How can a binder grip a helical surface where greasy side chains lie among charges of both signs? It has to cover the hydrocarbon without stranding a charge away from water or a partner. That is the problem posed by this site on an RNA polymerase sigma-70 region 2 domain-containing protein from Lachnospiraceae. All structures and binding outcomes here come from computer models, not measurements.

Target: MEDQKIIALYFQRAETAITESKNKYSRLLLSISYGILKIMADAEECENDTYLKTWNAIPPKQPENLQAFLSKIVRNLSLDRYDSLHAEKRGGGEVPVVLEELSEVLPDKGAIPGESN

Starting nanobody: QVQLQESGGGLVQAGGSLKLSCTASGLTFSTVAVGWFRQIARKKREFVASITGSDGSTNYLDSVKGRFIISRDDAKNTLYLQMNSLKPEDTAVYYCAADDLDLPSRRTSAYDYWGQGTQVTVSS

Predicted starting complex, target first:
């Protein structure tokens, strides 16, 4: 299903919007979250929370890029959960460096050139 | 377009209290995640507190829990941080931060909009 049709389902308050989002983007969102969390159960929870957050944001949000919109949400939820898990498991070892956290300090060279999101 | 402005900082004795305010234009706090961060000199900004737009759920840095209270006045579109039992280690520039999504986070990268900050100095 095309993204504009999926977004229209969110505006119509049709729960099939979530089903269609999941059918199209579940593999991508799980890949992002698992890349951060390394725990599939936590990644699945962040994916599900992504659809709930999207349901509450659309309307009134109207994303120009649904893939980028969903990816931002799942990444932020996953990083927040990573921080919570590692603060609580302090005695379990050293905290690993997460690539997405490093993006806050990256040089400008790669920041803008035509990338969405 | 979106502007956040903090106020209420100043000099206070240890054990004292301050109430910070943050006003917004171009953004409605009741629909988004908003929070307070602070920057201790020569360190990265650290999370202090957040409140969600949708259900008003709050989250706090462990070292301020029970001493600081985040709240929101929706009629005035104003965010507050009540800071009680202040300690010299609370000395910092305090920042109001918001995103245009209701995604509370402890990370600075999750927030697109920032105020200019207000200085809080706690003397011993």
């Amino acid at each position: 299903m095309e993204d504009q049709k999926i977004i229209a389902l969110y505006f119509q308050r049709a729960e099939t919007a979530i089903t269609e989002s999941k059918n199209k983007y579940s593999r991508l969102l799980l890949s992002i979250s698992y890349g951060i969390l390394k725990i599939m159960a936590d990644a699945e929870e962040c994916e599900n929370d992504t659809y709930l957050k999207t349901w509450n944001a659309i309307p009134p949000k109207q994303p120009e890029n649904l893939q980028a919109f969903l990816s931002k949400i799942v990444r932020n939820l996953s990083l927040d959960r990573y921080d919570s898990l590692h603060a609580e498991k302090r005695g379990g070892g050293e905290v690993p460096v997460v690539l997405e956290e490093l993006s806050e300090v990256l040089p400008d060279k790669g920041a803008i050139p035509g990338e969405s999101n | 377009q979106v502007q956040l402005q903090e106020s209420g900082g100043g000099l206070v004795q240890a054990g004292g209290s301050l109430k910070l305010s943050c006003t917004a234009s171009g953004l409605t706090f009741s629909t988004v995640a908003v929070g307070w961060f602070r920057q201790i000199a020569r360190k990265k900004r650290e999370f202090v507190a957040s409140i969600t737009g949708s259900d008003g759920s709050t989250n706090y840095l462990d070292s301020v829990k029970g001493r600081f209270i985040i709240s929101r006045d929706d009629a005035k579109n104003t965010l507050y941080l009540q800071m009680n039992s202040l300690k010299p280690e609370d000395t910092a520039v305090y920042y109001c931060a918001a995103d245009d999504l209701d995604l509370p986070s402890r990370r600075t990268s999750a927030y697109d909009y920032w105020g200019q900050g207000t200085q809080v100095t706690v003397s011993s």

Numbering runs sequentially along each chain, without an antibody scheme. Swaps are always in the binder, and lie in its CDR3 loop unless noted. Each trial is compared with the incumbent, the best design so far.

## Trial 1

Problem: Would ordering p.Ser105Thr with p.Thr108Gln give a better binder?

Solution: No, a worse one is predicted. Ser105 grazes target Asp80, and Thr108 has no lasting partner. The variant cannot be placed reliably, and such sparse contacts do not explain why.

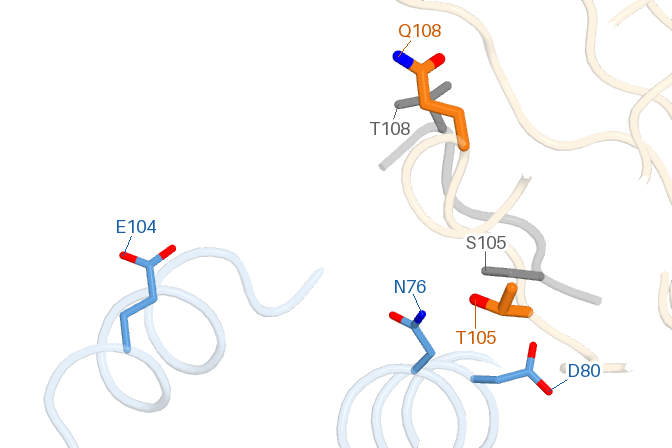
p.Ser105Thr and p.Thr108Gln near target Asn76, Asp80 and Glu104, with old side chains gray, new ones orange and target residues blue. Throughout, dashed lines are the polar contacts of just the one model drawn; the text counts only contacts that most of the models share.

## Trial 2

Problem: What is the verdict on p.Asp102Tyr, p.Pro104Tyr and p.Arg107Tyr?

Solution: Neutral, by prediction. Tyr102 keeps the backbone hydrogen bond to target Lys53, and Tyr104 grazes target Asp80. Tyr107 still rests on target Leu79 but lacks arginine's salt bridge to target Asp83. As the binder shifts, its Asp100 releases target Lys61 and its Ala110 meets target Asn76, so gains may offset losses.

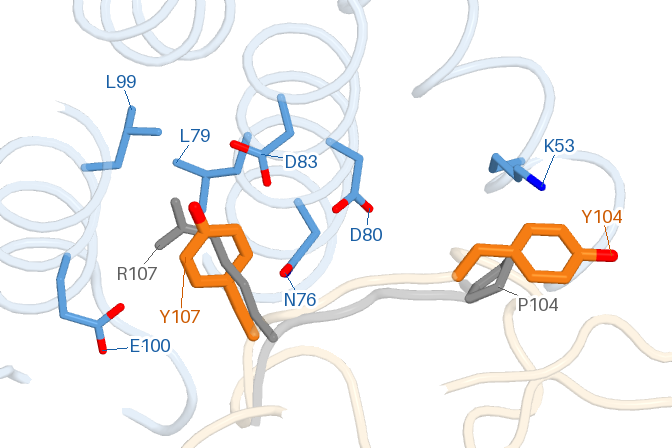
p.Arg107Tyr and p.Pro104Tyr with target Lys53, Leu79, Asp80 and Asp83.

## Trial 3

Problem: Are p.Asp100Gln and p.Leu103Ile worth keeping?

Solution: No, predicted binding declines, with no dependable binding position. Asp100 has a backbone hydrogen bond to target Lys61, while Leu103 nestles against target Lys53, Ile73 and Leu77. Either the lost charge or isoleucine's earlier branch could be responsible.

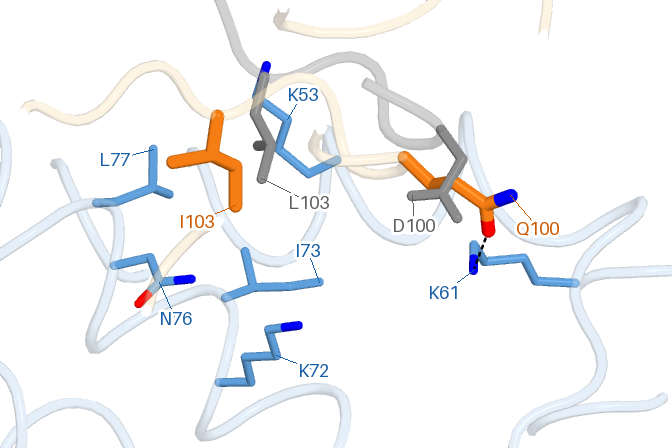
p.Leu103Ile and p.Asp100Gln with target Lys53, Lys61, Ile73 and Leu77.

## Trial 4

Problem: What would you expect from p.Asp102Gly?

Solution: Expect weaker binding, probably. Glycine could in principle keep the backbone hydrogen bond to target Lys53, yet no convincing complex emerges. Its flexibility may loosen the loop.

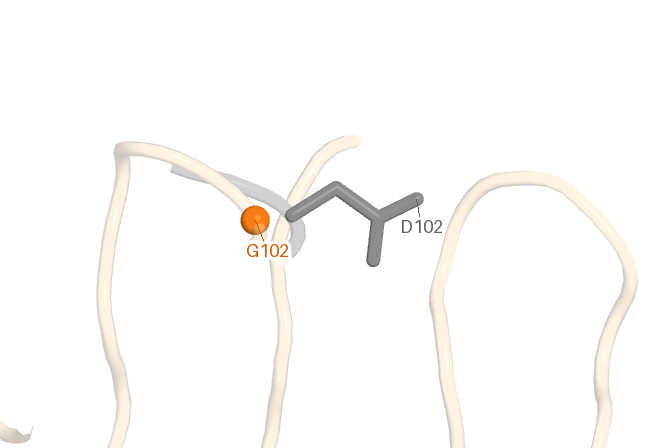
p.Asp102Gly, overlaid on the earlier pose.

## Trial 5

Problem: Would p.Asp99Trp with p.Arg107Asp make a better binder?

Solution: No, a worse one is predicted, its placement uncertain. The swaps remove the charges that pair with target Lys72 and Asp83, respectively. An acid at 107 might also repel that aspartate.

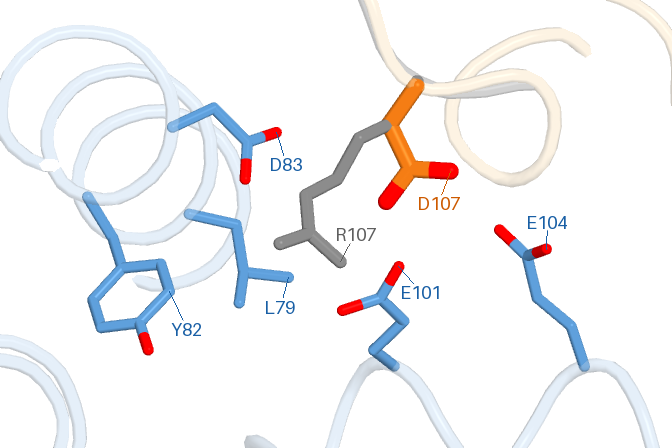
p.Arg107Asp overlaid on the earlier pose, near target Leu79 and Asp83.

## Trial 6

Problem: How should p.Leu101Phe be judged?

Solution: Detrimental, in the model. Leu101 fits among target Lys61, Phe69, Lys72 and Ile73, whereas the variant finds no clear seat. A rigid ring is probably too bulky for this hollow.

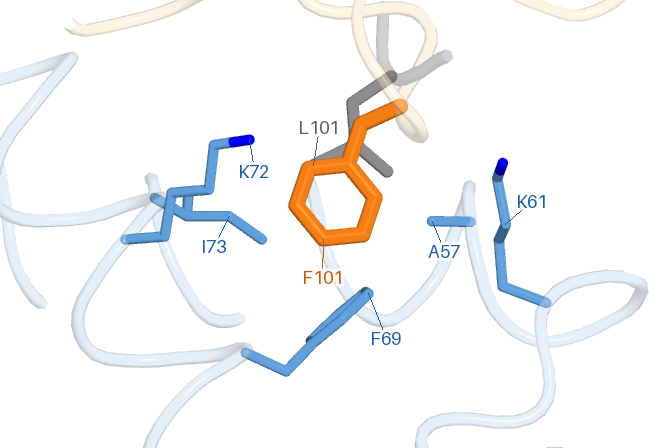
p.Leu101Phe among target Ala57, Lys61, Phe69, Lys72 and Ile73.

## Trial 7

Problem: Are p.Leu101Phe, p.Leu103Gly and p.Ser109Ala worth adopting?

Solution: No, computed binding falls and the complex is ill-defined. Phe101 is already unfavorable alone, and Gly103 removes the side chain covering target Ile73 and Leu77. Ser109 has no regular contact to lose.

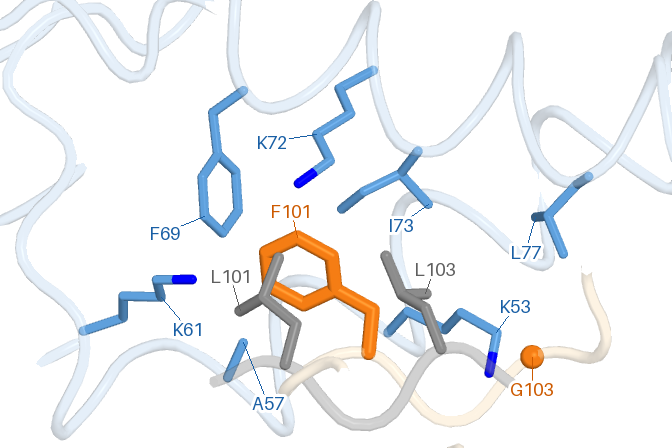
p.Leu101Phe and p.Leu103Gly with target Phe69, Ile73 and Leu77.

## Trial 8

Problem: What should happen with p.Ser109Asp?

Solution: Expect stronger binding, probably, and this becomes the incumbent. Neither residue holds the target steadily, so the effect may be indirect. The binder shifts, its Ser105 gaining a hydrogen bond to target Asp80 while its Leu101 leaves target Lys61.

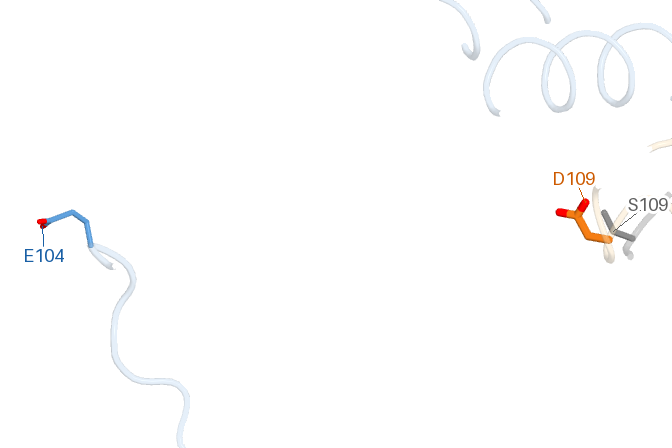
p.Ser109Asp with target Glu104.

## Trial 9

Problem: Would ordering p.Asp99Pro with p.Leu101Ile improve the binder?

Solution: Yes, by prediction, and both are carried forward. Pro99 gives up the salt bridge to target Lys72. In a shifted pose, Ile101 keeps leucine's contacts with target Phe69 and Ile73, leaves Lys72, and adds Ala57 and Lys61. Proline may stiffen the loop and isoleucine may fit better, but their contributions cannot be separated.

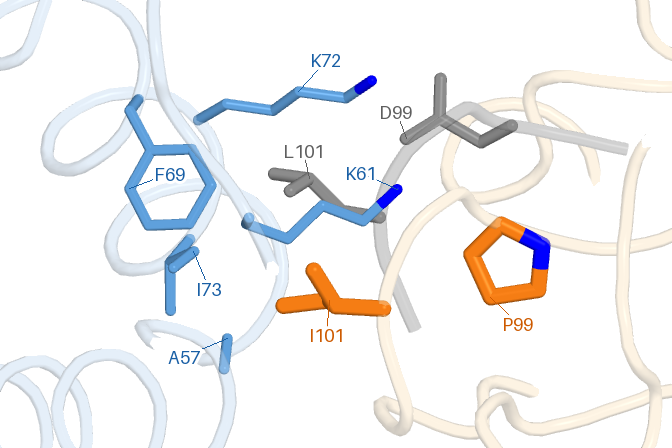
p.Leu101Ile and p.Asp99Pro with target Ala57, Lys61, Phe69, Lys72 and Ile73.

## Trial 10

Problem: What is the verdict on p.Asp102Arg, p.Leu103Val and p.Asp112Tyr?

Solution: Strongly detrimental, by prediction, with no trustworthy pose. Arg102 brings positive charge near target Lys53, valine shortens the reach toward target Ile73 and Leu77, and Tyr112 cannot keep the salt bridge to target Lys72. Any of these could contribute.

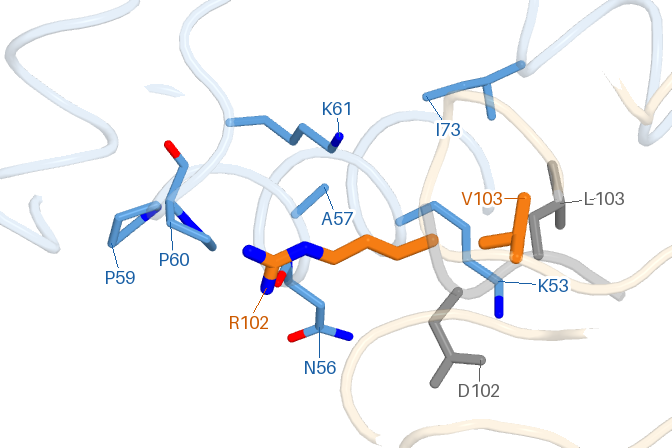
p.Leu103Val and p.Asp102Arg overlaid on the earlier pose, near target Lys53 and Ile73.

## Trial 11

Problem: Would p.Asp100Phe and p.Ser105Asp be worth keeping?

Solution: No, predicted binding drops sharply and the binder fails to settle. Phenylalanine replaces an acid whose backbone bond reaches target Lys61. Aspartate replaces the hydroxyl bonded to target Asp80, plausibly turning attraction into repulsion.

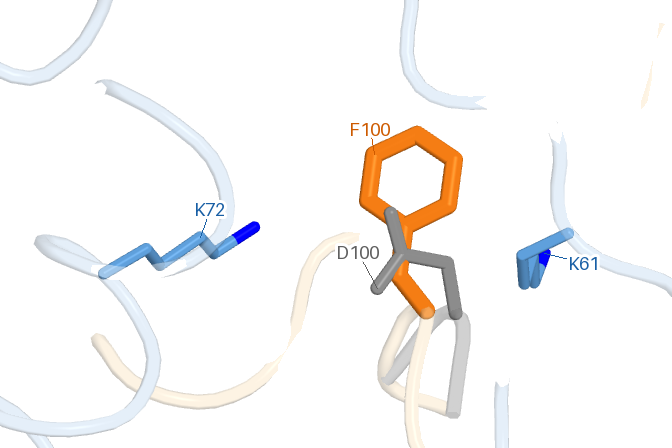
p.Asp100Phe overlaid on the earlier pose, near target Lys61 and Lys72.

## Trial 12

Problem: What would you expect from p.Phe29Leu in CDR1, with p.Pro99Asp and p.Asp109Ser?

Solution: Expect much weaker binding, with no reliable placement. Phe29 and Pro99 lack steady target contacts, but in this incumbent Asp109 forms a salt bridge with target Arg75. Losing it may matter, as may changes in loop shape.

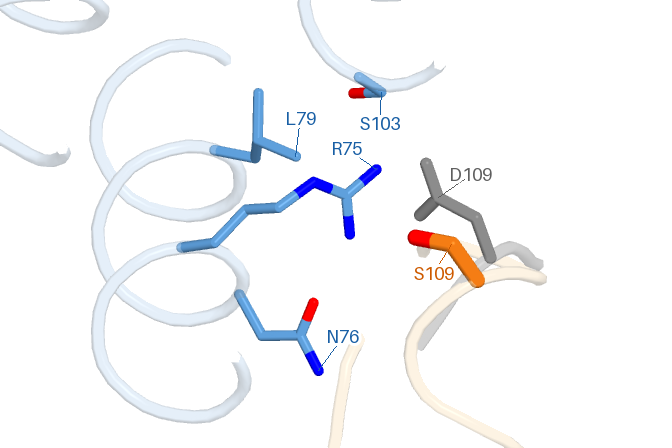
p.Asp109Ser overlaid on the earlier pose, near target Arg75 and Leu79.

## Trial 13

Problem: Would p.Val34Ser in CDR1, with p.Thr52Ser and p.Ser54Arg in CDR2, give a better binder?

Solution: Yes, the model favors it, and all three join the incumbent. Long Arg54 lies against target Asn56, which serine does not engage. Positions 34 and 52 stay out of steady contact. The added reach is a plausible cause, though it is not tested alone.

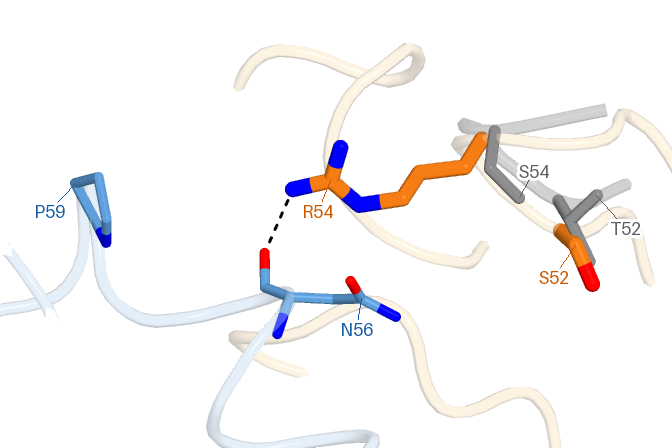
p.Ser54Arg and p.Thr52Ser with target Asn56 and Pro59.

## Trial 14

Problem: How do p.Pro104Arg and p.Asp112Asn fare?

Solution: They are predicted to be highly detrimental. Neutral Asn112 only brushes target Lys72, ending a salt bridge, and Arg104 loses proline's faint contacts with target Lys53 and Asp80. The binder moves, also breaking the Ser105 bond to target Asp80 and the Arg107 bridge to target Asp83.

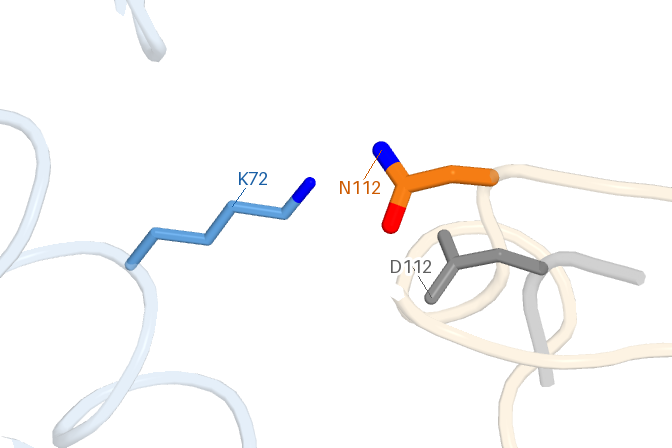
p.Asp112Asn with target Lys72.

## Trial 15

Problem: Is p.Asp109Asn worth adopting?

Solution: No, modelled binding declines. Asp109 now only skims target Arg75 and Leu79; asparagine loses even that as the pose shifts. Since the two side chains are similar in size, the negative charge probably matters.

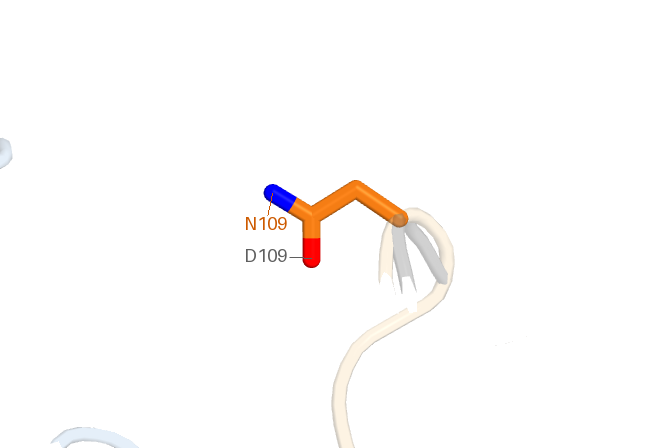
p.Asp109Asn, with the old binder overlaid on the new pose.

## Trial 16

Problem: What should follow from p.Asp100Glu, p.Pro104Leu and p.Ser105His?

Solution: Expect far weaker binding, without a well-defined complex. Asp100 now pairs with target Lys72, and glutamate keeps the charge but lengthens it. Leu104 removes proline's constraint, while His105 may crowd target Asp80, serine's hydrogen-bond partner.

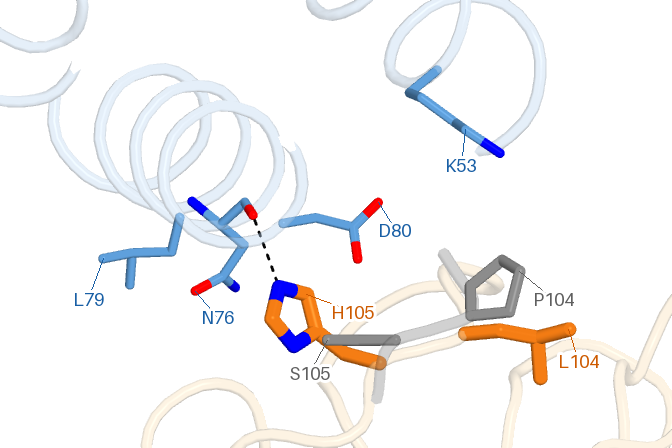
p.Ser105His and p.Pro104Leu with target Lys53, Asn76, Leu79 and Asp80.

## Trial 17

Problem: Would p.Arg54Ser in CDR2, with p.Leu103Gln and p.Asp109Thr, improve the binder?

Solution: No, a worse binder is predicted. Ser54 loses target Asn56, and as the pose shifts Thr109 merely grazes target Lys109. Gln103 touches target Ile73 and hydrogen-bonds to its backbone, but lacks leucine's contacts with target Lys53 and Leu77. The new bond apparently cannot repay the combined losses.

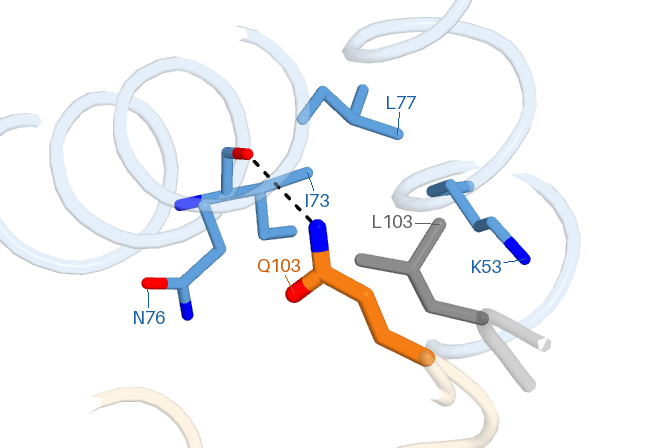
p.Leu103Gln with target Lys53, Ile73, Asn76 and Leu77.

## Trial 18

Problem: What is the verdict on p.Ile101Gly with p.Arg107Leu?

Solution: Severely detrimental, by prediction, leaving no credible pose. Glycine would empty the hollow by target Phe69 and Ile73. Leucine cannot reproduce the salt bridge to target Asp83 that Arg107 makes while lying along target Leu79 and Asp80.

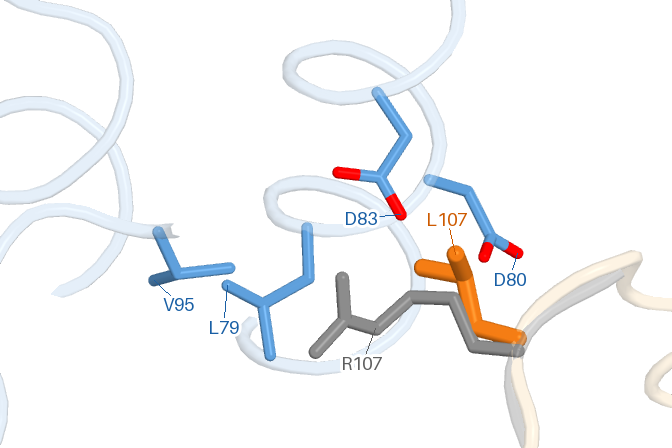
p.Arg107Leu overlaid on the earlier pose, near target Leu79, Asp80 and Asp83.

## The resulting design

The best design is that of trial 13, carrying p.Val34Ser, p.Thr52Ser, p.Ser54Arg, p.Asp99Pro, p.Leu101Ile and p.Ser109Asp. It is predicted to bind far better than the start, with moderate confidence in its interface.

Final sequence: QVQLQESGGGLVQAGGSLKLSCTASGLTFSTVASGWFRQIARKKREFVASISGRDGSTNYLDSVKGRFIISRDDAKNTLYLQMNSLKPEDTAVYYCAAPDIDLPSRRTDAYDYWGQGTQVTVSS

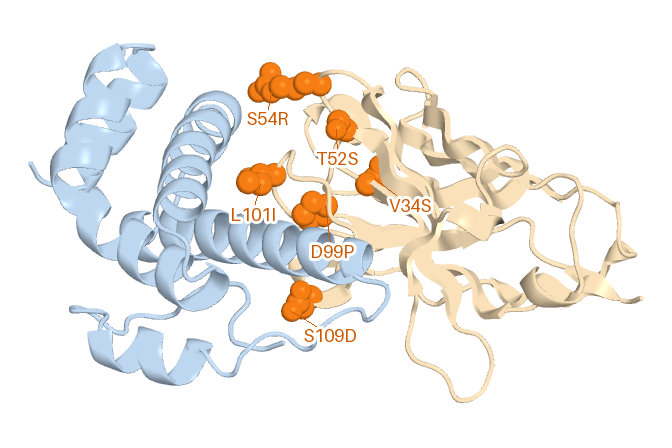
The final complex, target pale blue and binder pale orange, with side chains that differ from the start as orange spheres.

## What the target wants

The predictions favor an aliphatic center in CDR3: binder Ile101 against target Ala57, Lys61, Phe69 and Ile73, and binder Leu103 against target Lys53, Ile73 and Leu77.

Around it, they favor complementary polar groups. Binder Asp100 and Asp112 pair with target Lys72, Ser105 bonds to target Asp80, and Arg107 bridges to target Asp83. Binder Asp102 holds target Lys53 through a backbone bond. Aspartate is preferred at 109 despite its inconsistent contacts, while Pro99 and Arg54, the latter reaching target Asn56, belong to favorable combinations.

The clearest things to avoid are phenylalanine at 101, glycine at 102 and loss of the charge at 109. Shrinking the aliphatic side chains, removing the acids facing target Lys72, or placing acids opposite target Asp80 and Asp83 also looks unfavorable, though that evidence comes only from combined swaps.